# Editing a nanobody against a DUF882 protein

The target was a DUF882 domain-containing protein from Oscillospiraceae.

Target sequence: MVREYSLKNNGNEKIRENFCVFEFACKDGSDKILIDSYLVYLLQKVRNHFGKPIHITSAYRNKEYNKKIGGASFSQHINGKAADIIVKNVLPEDVAIYLESLVENEGGIGLYPNFVHIDTRSKRARWQNFGKEESVKGFYEKEYLNPTDAISVLIKKGIISDGEKWYSGIWTDADFKWLLRKVGTYLNNI

Starting nanobody, numbered sequentially: QVQLQESGGGLVQAGGSLRVSCAASGRTLSVSEFAWFRQAPGKEREFLAAMFAGDFEFYGDSVRGRFTISRDYAKNSVDLQLDGLRPEDTAVYYCAAIILSGFSVDPFFFDYWGQGTQVTVSS

Backbone model:
């Protein structure tokens, strides 16, 4: 349920154990704040799950401020239904994966290099933006590839060669050490 | 870039008062929050008070009613009035700022810090 708050009168009010009204204020300092209580419920779940402080980089935006910063005219931030968050010492992808498990078939989740956007819209939306906004299917824990598929990926990337040896599945300790060095070197160079 | 410099620390008797000041320079118009923290030896930094856009004041529970944050736009400073001081208020007092990224009470999220000013409260 979206409620209106006053920064001056309600700013110190706690909505949930770890979240006060002022944390959702528009960055221009205006007194009016809209906050969806369901959004704050989700943020408190994230806080409890990771056990780490959450920083809200942006939440409620009034229309004037949203336009000034180039936000979309139909942004969920204008309705008090969105927050851009950072969880202390937790990768944004891990935050997005947890949020996906909470909201499943509704809400908006956007993955950015340094933060996650979460909103309480009814129609499900999932995207990432690492310079270009792209729709994605969702944010799920990665499944492990079976060994054959994993080897195929490593060969395709040029990390290893000699598919006959690797597809055999019979590896020595020396093979394993060599593989670790190849993967580590590849990742260090990208 | 924002530079912060604290002043006004010193020795004061218990029950006394002191005013610490944080002079801010550089791109201070970009600052979304100014805050005061303190750190006693062997302890983590403790949030005391913050001021952000619209001159909203927020206080930590341990200092509510005793400390008062204010902003002096003419001097471009953020001050903390320390009243009813106790020996346990002895600490280095730090000014800090957040640029462009919202509001917090956790020192992890603050971008700029001053060098600190020592406040010592004698019993």
């Amino acid at each position: 349920m979206v409620r209106e708050y006053s920064l001056k009168n309600n700013g110190n009010e706690k909505i949930r154990e770890n979240f006060c009204v002022f944390e959702f204020a528009c960055k221009d300092g205006s007194d009016k704040i809209l906050i969806d209580s369901y959004l704050v419920y989700l943020l408190q779940k994230v806080r409890n799950h990771f056990g780490k402080p959450i920083h809200i980089t942006s939440a409620y935006r009034n229309k004037e401020y949203n336009k000034k910063i180039g936000g979309a005219s139909f942004s969920q931030h204008i309705n008090g239904k969105a927050a851009d968050i950072i969880v202390k010492n937790v990768l944004p992808e891990d935050v997005a994966i947890y949020l996906e498990s909470l909201v499943e078939n509704e809400g908006g989740i956007g993955l950015y290099p340094n933060f996650v956007h979460i909103d309480t819209r009814s129609k499900r939306a999932r995207w990432q933006n690492f310079g270009k906004e792209e729709s994605v299917k969702g944010f799920y824990e990665k499944e492990y590839l079976n060994p054959t598929d994993a080897i195929s990926v490593l060969i395709k990337k040029g990390i290893i060669s000699d598919g006959e040896k690797w597809y055999s599945g019979i590896w020595t300790d020396a093979d394993f050490k060599w593989l670790l060095r190849k993967v580590g070197t590849y990742l260090n160079n990208i | 870039q924002v530079q912060l410099q604290e002043s006004g620390g010193g020795l004061v008797q218990a029950g006394g008062s002191l005013r610490v000041s944080c002079a801010a320079s550089g791109r201070t118009l970009s600052v979304s929050e100014f805050a005061w923290f303190r750190q006693a030896p062997g302890k983590e930094r403790e949030f005391l008070a913050a001021m952000f856009a619209g001159d909203f004041e927020f206080y930590g529970d341990s200092v509510r009613g005793r400390f008062t944050i204010s902003r002096d736009y003419a001097k471009n400073s953020v001050d903390l009035q320390l009243d009813g001081l106790r020996p346990e208020d002895t600490a280095v007092y730090y000014c800090a700022a957040i640029i462009l990224s919202g509001f917090s009470v956790d020192p992890f999220f603050f971008d700029y810090w001053g060098q600190g000013t020592q406040v010592t409260v004698s019993s």

All structures and outcomes here came from computer prediction, and real binding may differ.

## Step 1: F108A + F109L

We began in the nanobody's CDR3, where Phe108 lay against the target's Lys88 and Asn89, and Phe109 covered Pro53, Ile54, His55, Ile86 and Lys88. Shrinking both was predicted to weaken binding greatly. The variant could not be placed reliably, perhaps because two broad rings had been lost. The starting design remained the current lead.

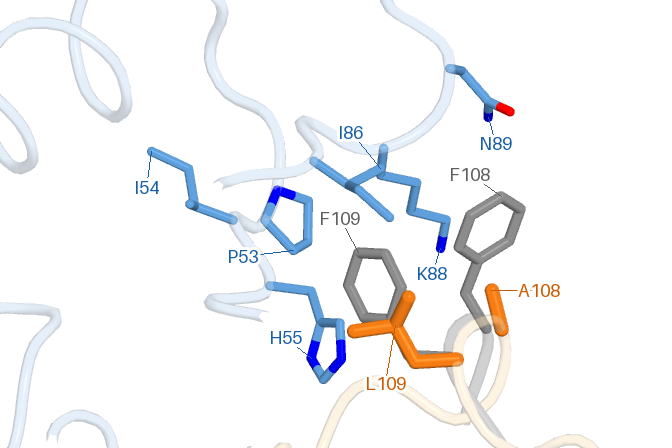
F108A + F109L near target Pro53, His55 and Lys88, with old side chains gray, new ones orange and target residues blue. Here and below, any dashes link polar atoms that lie close in one sampled model; some don't hold up in repeat predictions, and the text doesn't count them.

## Step 2: G102D + F103Y

In CDR3, Gly102 grazed target Lys27, His55, Ile56 and Thr57, while Phe103 touched Phe22 and Lys27 and made a backbone hydrogen bond to His55. The pair was predicted to be deleterious and was dropped. Its position was uncertain, but an added carboxylate or hydroxyl may have fitted poorly here.

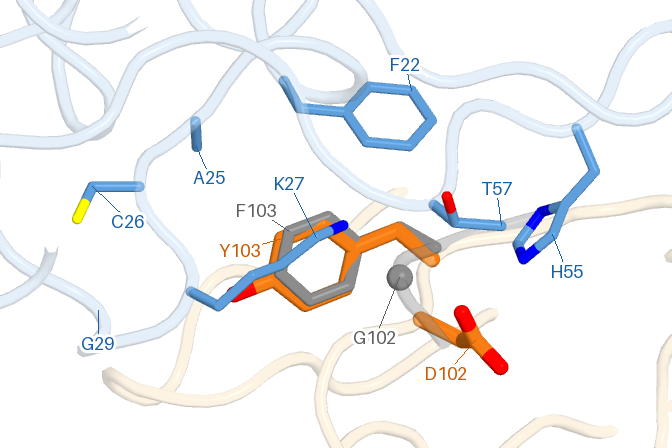
G102D + F103Y near target Phe22, Lys27 and His55.

## Step 3: D106N + F108I

The binder's Asp106 touched target Pro53 and formed a salt bridge with Lys88, which Phe108 also contacted. The model predicted weaker binding, so neither edit stayed. Asn106 found no lasting partner, Ile108 lay against Pro53, and Phe103 lost its hydrogen bond to His55. Giving up both the charge and the ring beside Lys88 probably loosened the loop.

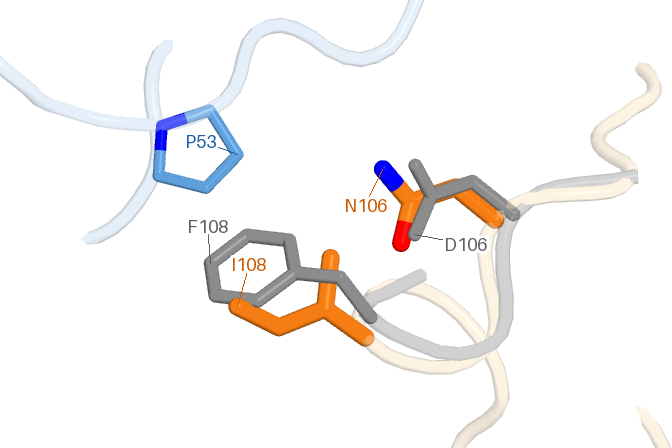
D106N + F108I near target Pro53.

## Step 4: S101N + F109M

CDR3's Ser101 made a backbone hydrogen bond to target His55, part of the patch under Phe109. These edits were predicted to be strongly deleterious and were discarded. No dependable binding mode emerged; flexible methionine may have been a poor substitute for a flat ring.

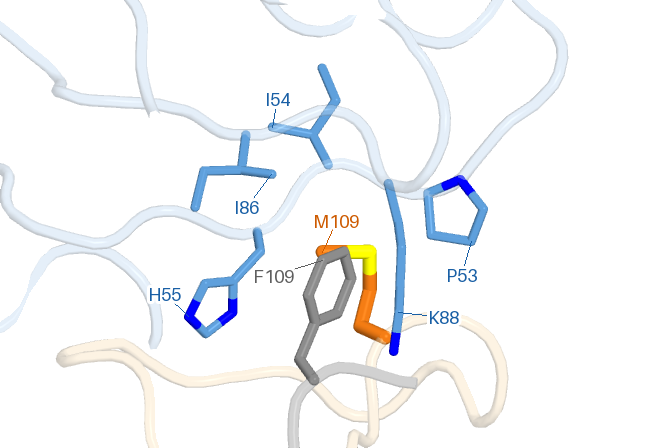
F109M near target Pro53, His55 and Ile86.

## Step 5: A53G + F56L

Over in CDR2, Ala53 brushed target Leu7, Lys27 and Gly29, and Phe56 rested on Leu7, Gly11 and Phe22. Predicted binding weakened sharply, and the current lead stood. The complex was too uncertain to inspect, though both edits removed nonpolar surface that may have helped seat the loop.

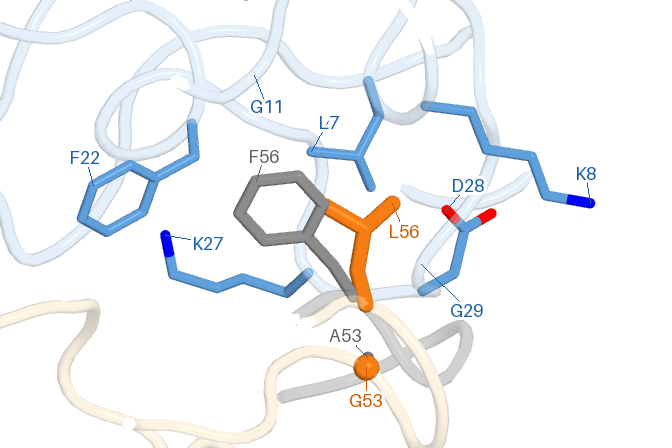
A53G + F56L near target Leu7, Gly11 and Phe22.

## Step 6: F58S + F108S

CDR2's Phe58 contacted target Asn12, Cys20 and Phe22, while Phe108 met Lys88 and Asn89. Two serines were predicted to weaken binding and were not kept. Ser58 hydrogen-bonded to Asn12 and still touched Phe22, and Ser108 touched Lys88, but Asp106 lost its salt bridge. The new hydrogen bond apparently could not repay those losses.

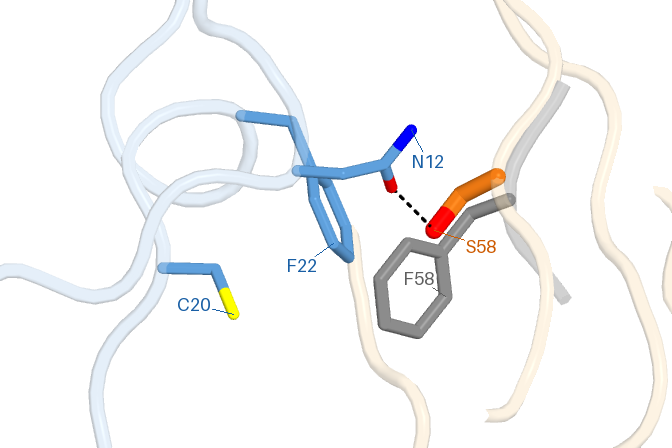
F58S near target Asn12, Cys20 and Phe22.

## Step 7: S101V + F109Q

We returned to the binder's Ser101, bonded to target His55, and Phe109, spread between Pro53 and Ile86. This pair was predicted to be highly deleterious and was set aside. The model found no convincing placement, plausibly because polar glutamine did not suit that partly hydrophobic patch.

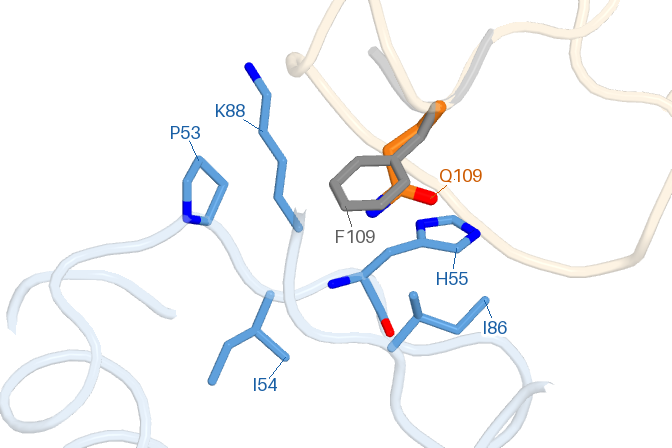
F109Q near target Pro53, His55 and Ile86.

## Step 8: A53L + F108W

The binder's Ala53 only skimmed target Leu7, Lys27 and Gly29, and Phe108 leaned on Lys88 and Asn89. Enlarging both was predicted to strengthen binding, and this became the current lead.

Leu53 settled against Lys27 and Gly29. Trp108 contacted Ile86 and Lys88 and hydrogen-bonded to Asn89. Some contacts went, including Ser101's backbone bond to His55. Leucine probably filled spare room, while tryptophan offered a wider ring and a hydrogen-bond donor, but their contributions could not be separated.

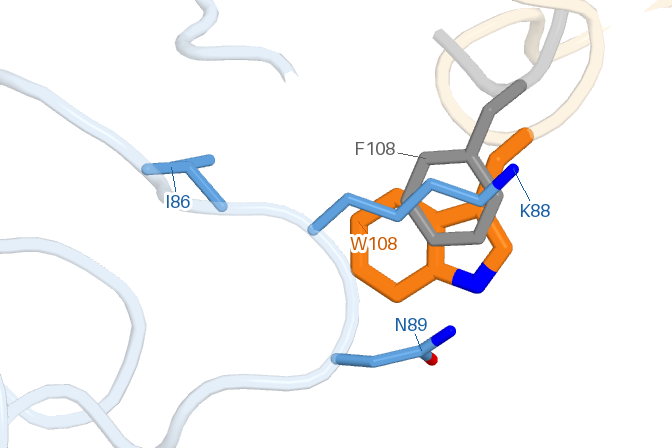
F108W near target Ile86, Lys88 and Asn89.

## Step 9: W108E + F109S

The new Trp108 and its neighbor Phe109 together covered target His55, Ile86, Lys88 and Asn89. Making both polar was predicted to weaken binding severely, so the rings stayed. No trustworthy complex resulted, suggesting that an acid near Lys88 could not replace aromatic packing.

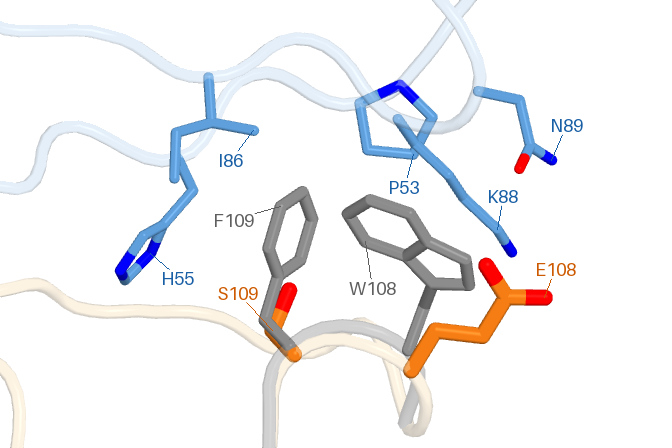
W108E + F109S near target His55, Ile86 and Lys88.

## Step 10: F56I + W108Q

The binder's Phe56 sat on target Leu7, Gly11 and Phe22, and Trp108 engaged Ile86, Lys88 and Asn89. The prediction was strongly deleterious, and the current lead held. The arrangement was unresolved, but removing a ring from each loop may have cost two anchors at once.

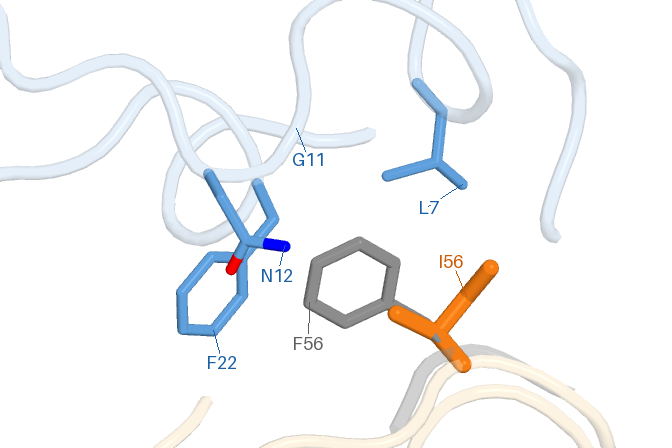
F56I near target Leu7, Gly11 and Phe22.

## Step 11: F52W + S101E

CDR2's Phe52 touched target Phe22, and Ser101 still had a hydrogen bond to His55. The edits were predicted to be neutral and were not adopted. Trp52 kept its contact and added a hydrogen bond to Phe22's backbone. Glu101 merely grazed Lys27, His55 and Thr57, and Trp108 lost its bond to Asn89. Gains and losses may have cancelled.

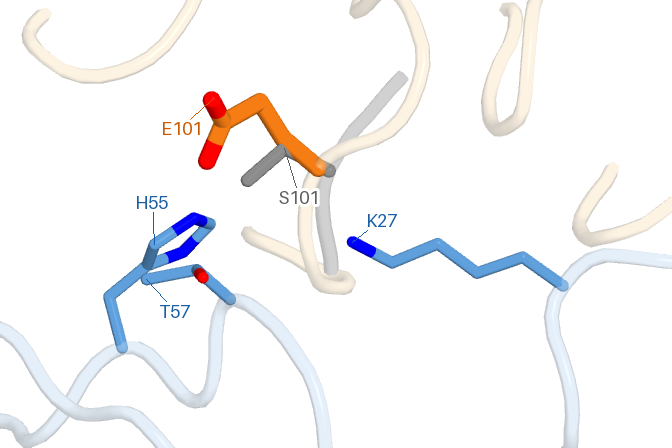
S101E near target Lys27, His55 and Thr57.

## Step 12: L100I + S101P

In CDR3, Leu100 had no consistent contact with the target, while Ser101 bonded to His55. This combination was predicted to be beneficial and became the current lead. Ile100 lightly touched His55 and Thr57, and Pro101 made a backbone hydrogen bond to His55. Branched isoleucine and cyclic proline both restrict backbone motion, so they may have steadied the loop along the target's strand.

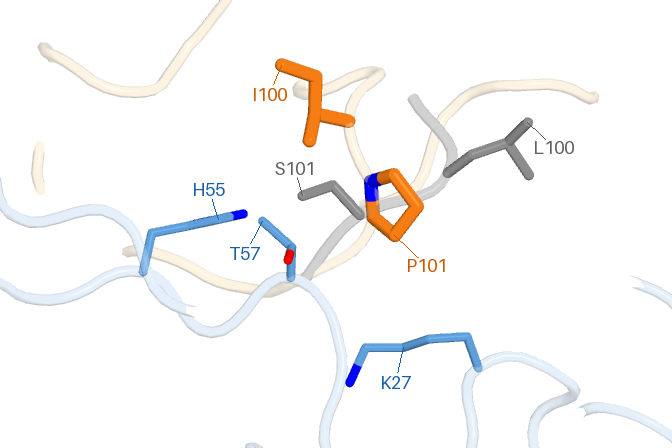
L100I + S101P near target Lys27, His55 and Thr57.

## Step 13: G54K + F58Y

In CDR2, Gly54 made no regular contact with the target, and Phe58 rested on Phe22. The pair was predicted to strengthen binding and was carried forward as the current lead. Lys54 remained free, Tyr58 still met Phe22, and Leu53 now reached Leu7. The loop may have shifted subtly, but the contacts did not clearly explain the gain.

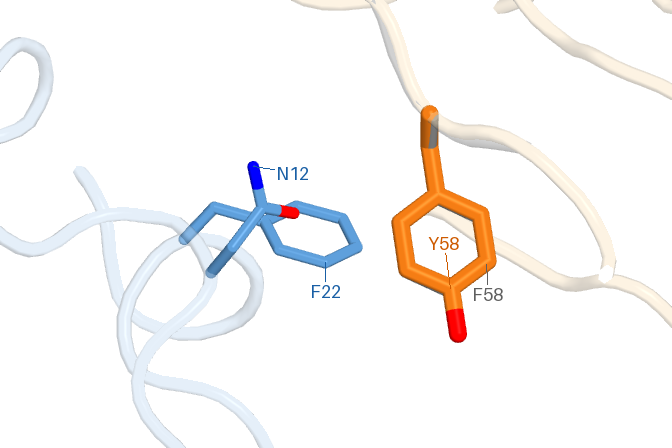
F58Y near target Asn12 and Phe22.

## Step 14: I100T + S104R

The binder's Ile100 brushed target His55, and Ser104 hydrogen-bonded to it. Binding was predicted to weaken greatly, and both edits were rejected. With no reliable placement, we could only infer that bulky arginine crowded His55 or that threonine supported the loop less well.

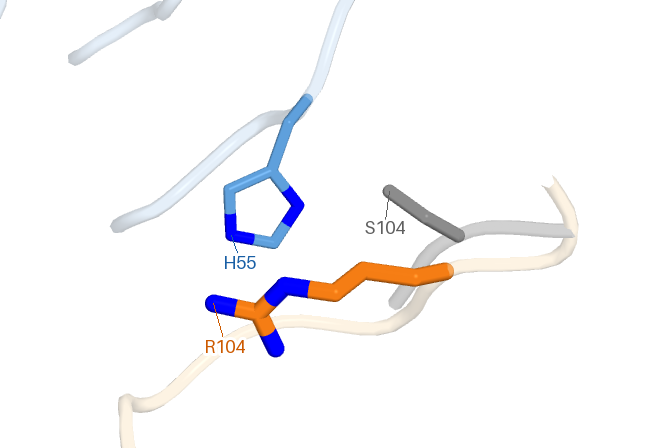
S104R near target His55.

## Step 15: G102E + D106S

The binder's Gly102 lay close to target Lys27 and the His55 to Thr57 strand; Asp106 touched Pro53 and paired with Lys88. These edits were predicted to be highly deleterious, leaving the current lead in place. The binding mode was doubtful. Glutamate may have lacked room, and serine could not form the salt bridge.

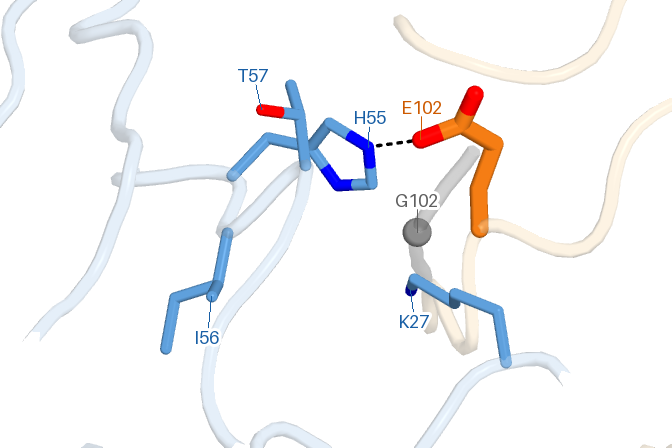
G102E near target Lys27, His55 and Thr57.

## Step 16: L53M + I98S

CDR2's Leu53 contacted target Leu7, Lys27 and Gly29, and CDR3's Ile98 lay against His55. The model predicted much weaker binding, so neither edit was retained. Met53 traded Leu7 for Ala25, Ser98 lost touch with the target, and Phe109 came off Pro53. Thinner hydrophobic cover around His55 may have contributed.

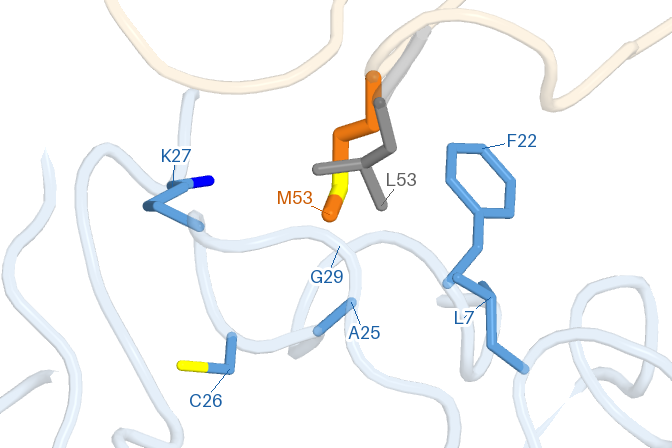
L53M near target Leu7, Ala25, Lys27 and Gly29.

## Step 17: K54G + G102S

The binder's Lys54 had no stable partner on the target, and Gly102 skimmed Lys27, His55, Ile56 and Thr57. The pair was predicted to be strongly deleterious and was dropped. Gly54 grazed Gly29 and Ser102 made a backbone hydrogen bond to Lys27, but the nanobody shifted: Leu53 left Leu7 and Lys27, and Ile98 left His55. Even a small side chain at 102 may have displaced the loop, although undoing G54K could also have mattered.

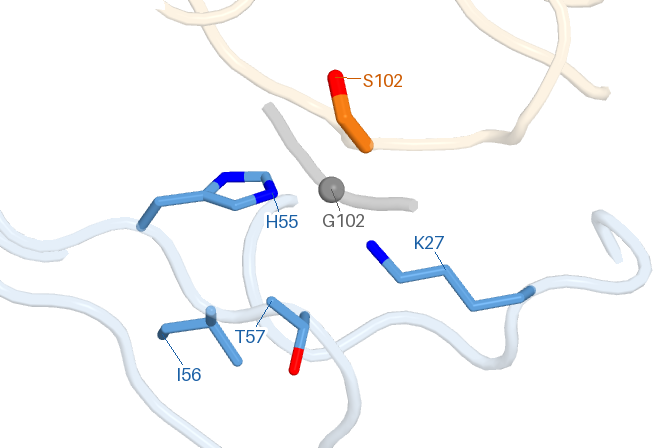
G102S near target Lys27, His55 and Thr57.

## What this target wants from a binder

The best design came from step 13 and carried A53L + G54K + F58Y + L100I + S101P + F108W. Its interface was modelled with confidence, and it was predicted to bind far more strongly than the start.

Final sequence: QVQLQESGGGLVQAGGSLRVSCAASGRTLSVSEFAWFRQAPGKEREFLAAMFLKDFEYYGDSVRGRFTISRDYAKNSVDLQLDGLRPEDTAVYYCAAIIIPGFSVDPWFFDYWGQGTQVTVSS

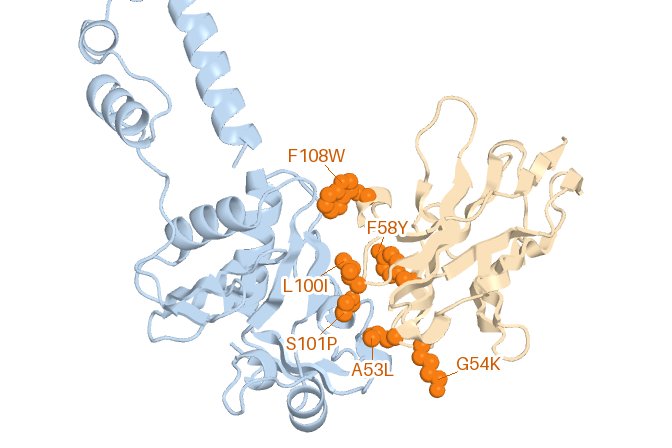
The final complex, with the target pale blue, the nanobody pale orange and side chains changed from the start as orange spheres.

Because edits came in pairs, each single-position preference was an inference. Around the target's Phe22, the predictions favored aromatic rings at binder positions 52, 56, 58 and 103, with Leu53 reaching Leu7, Lys27 and Gly29.

At the target's His55, they favored hydrophobic Ile98, backbone hydrogen bonds from Pro101 and Phe103, and a small hydrogen-bonding serine at 104, with Ile100 and Gly102 completing the loop. Around the target's Lys88, they favored acidic Asp106 for the salt bridge, Trp108 reaching Asn89, and Phe109 spanning Pro53, His55 and Ile86.

The predictions argued against replacing rings with smaller or polar side chains, removing the charge at 106, or adding any of the tested side chains at 102. New hydrogen bonds did not make up for lost packing.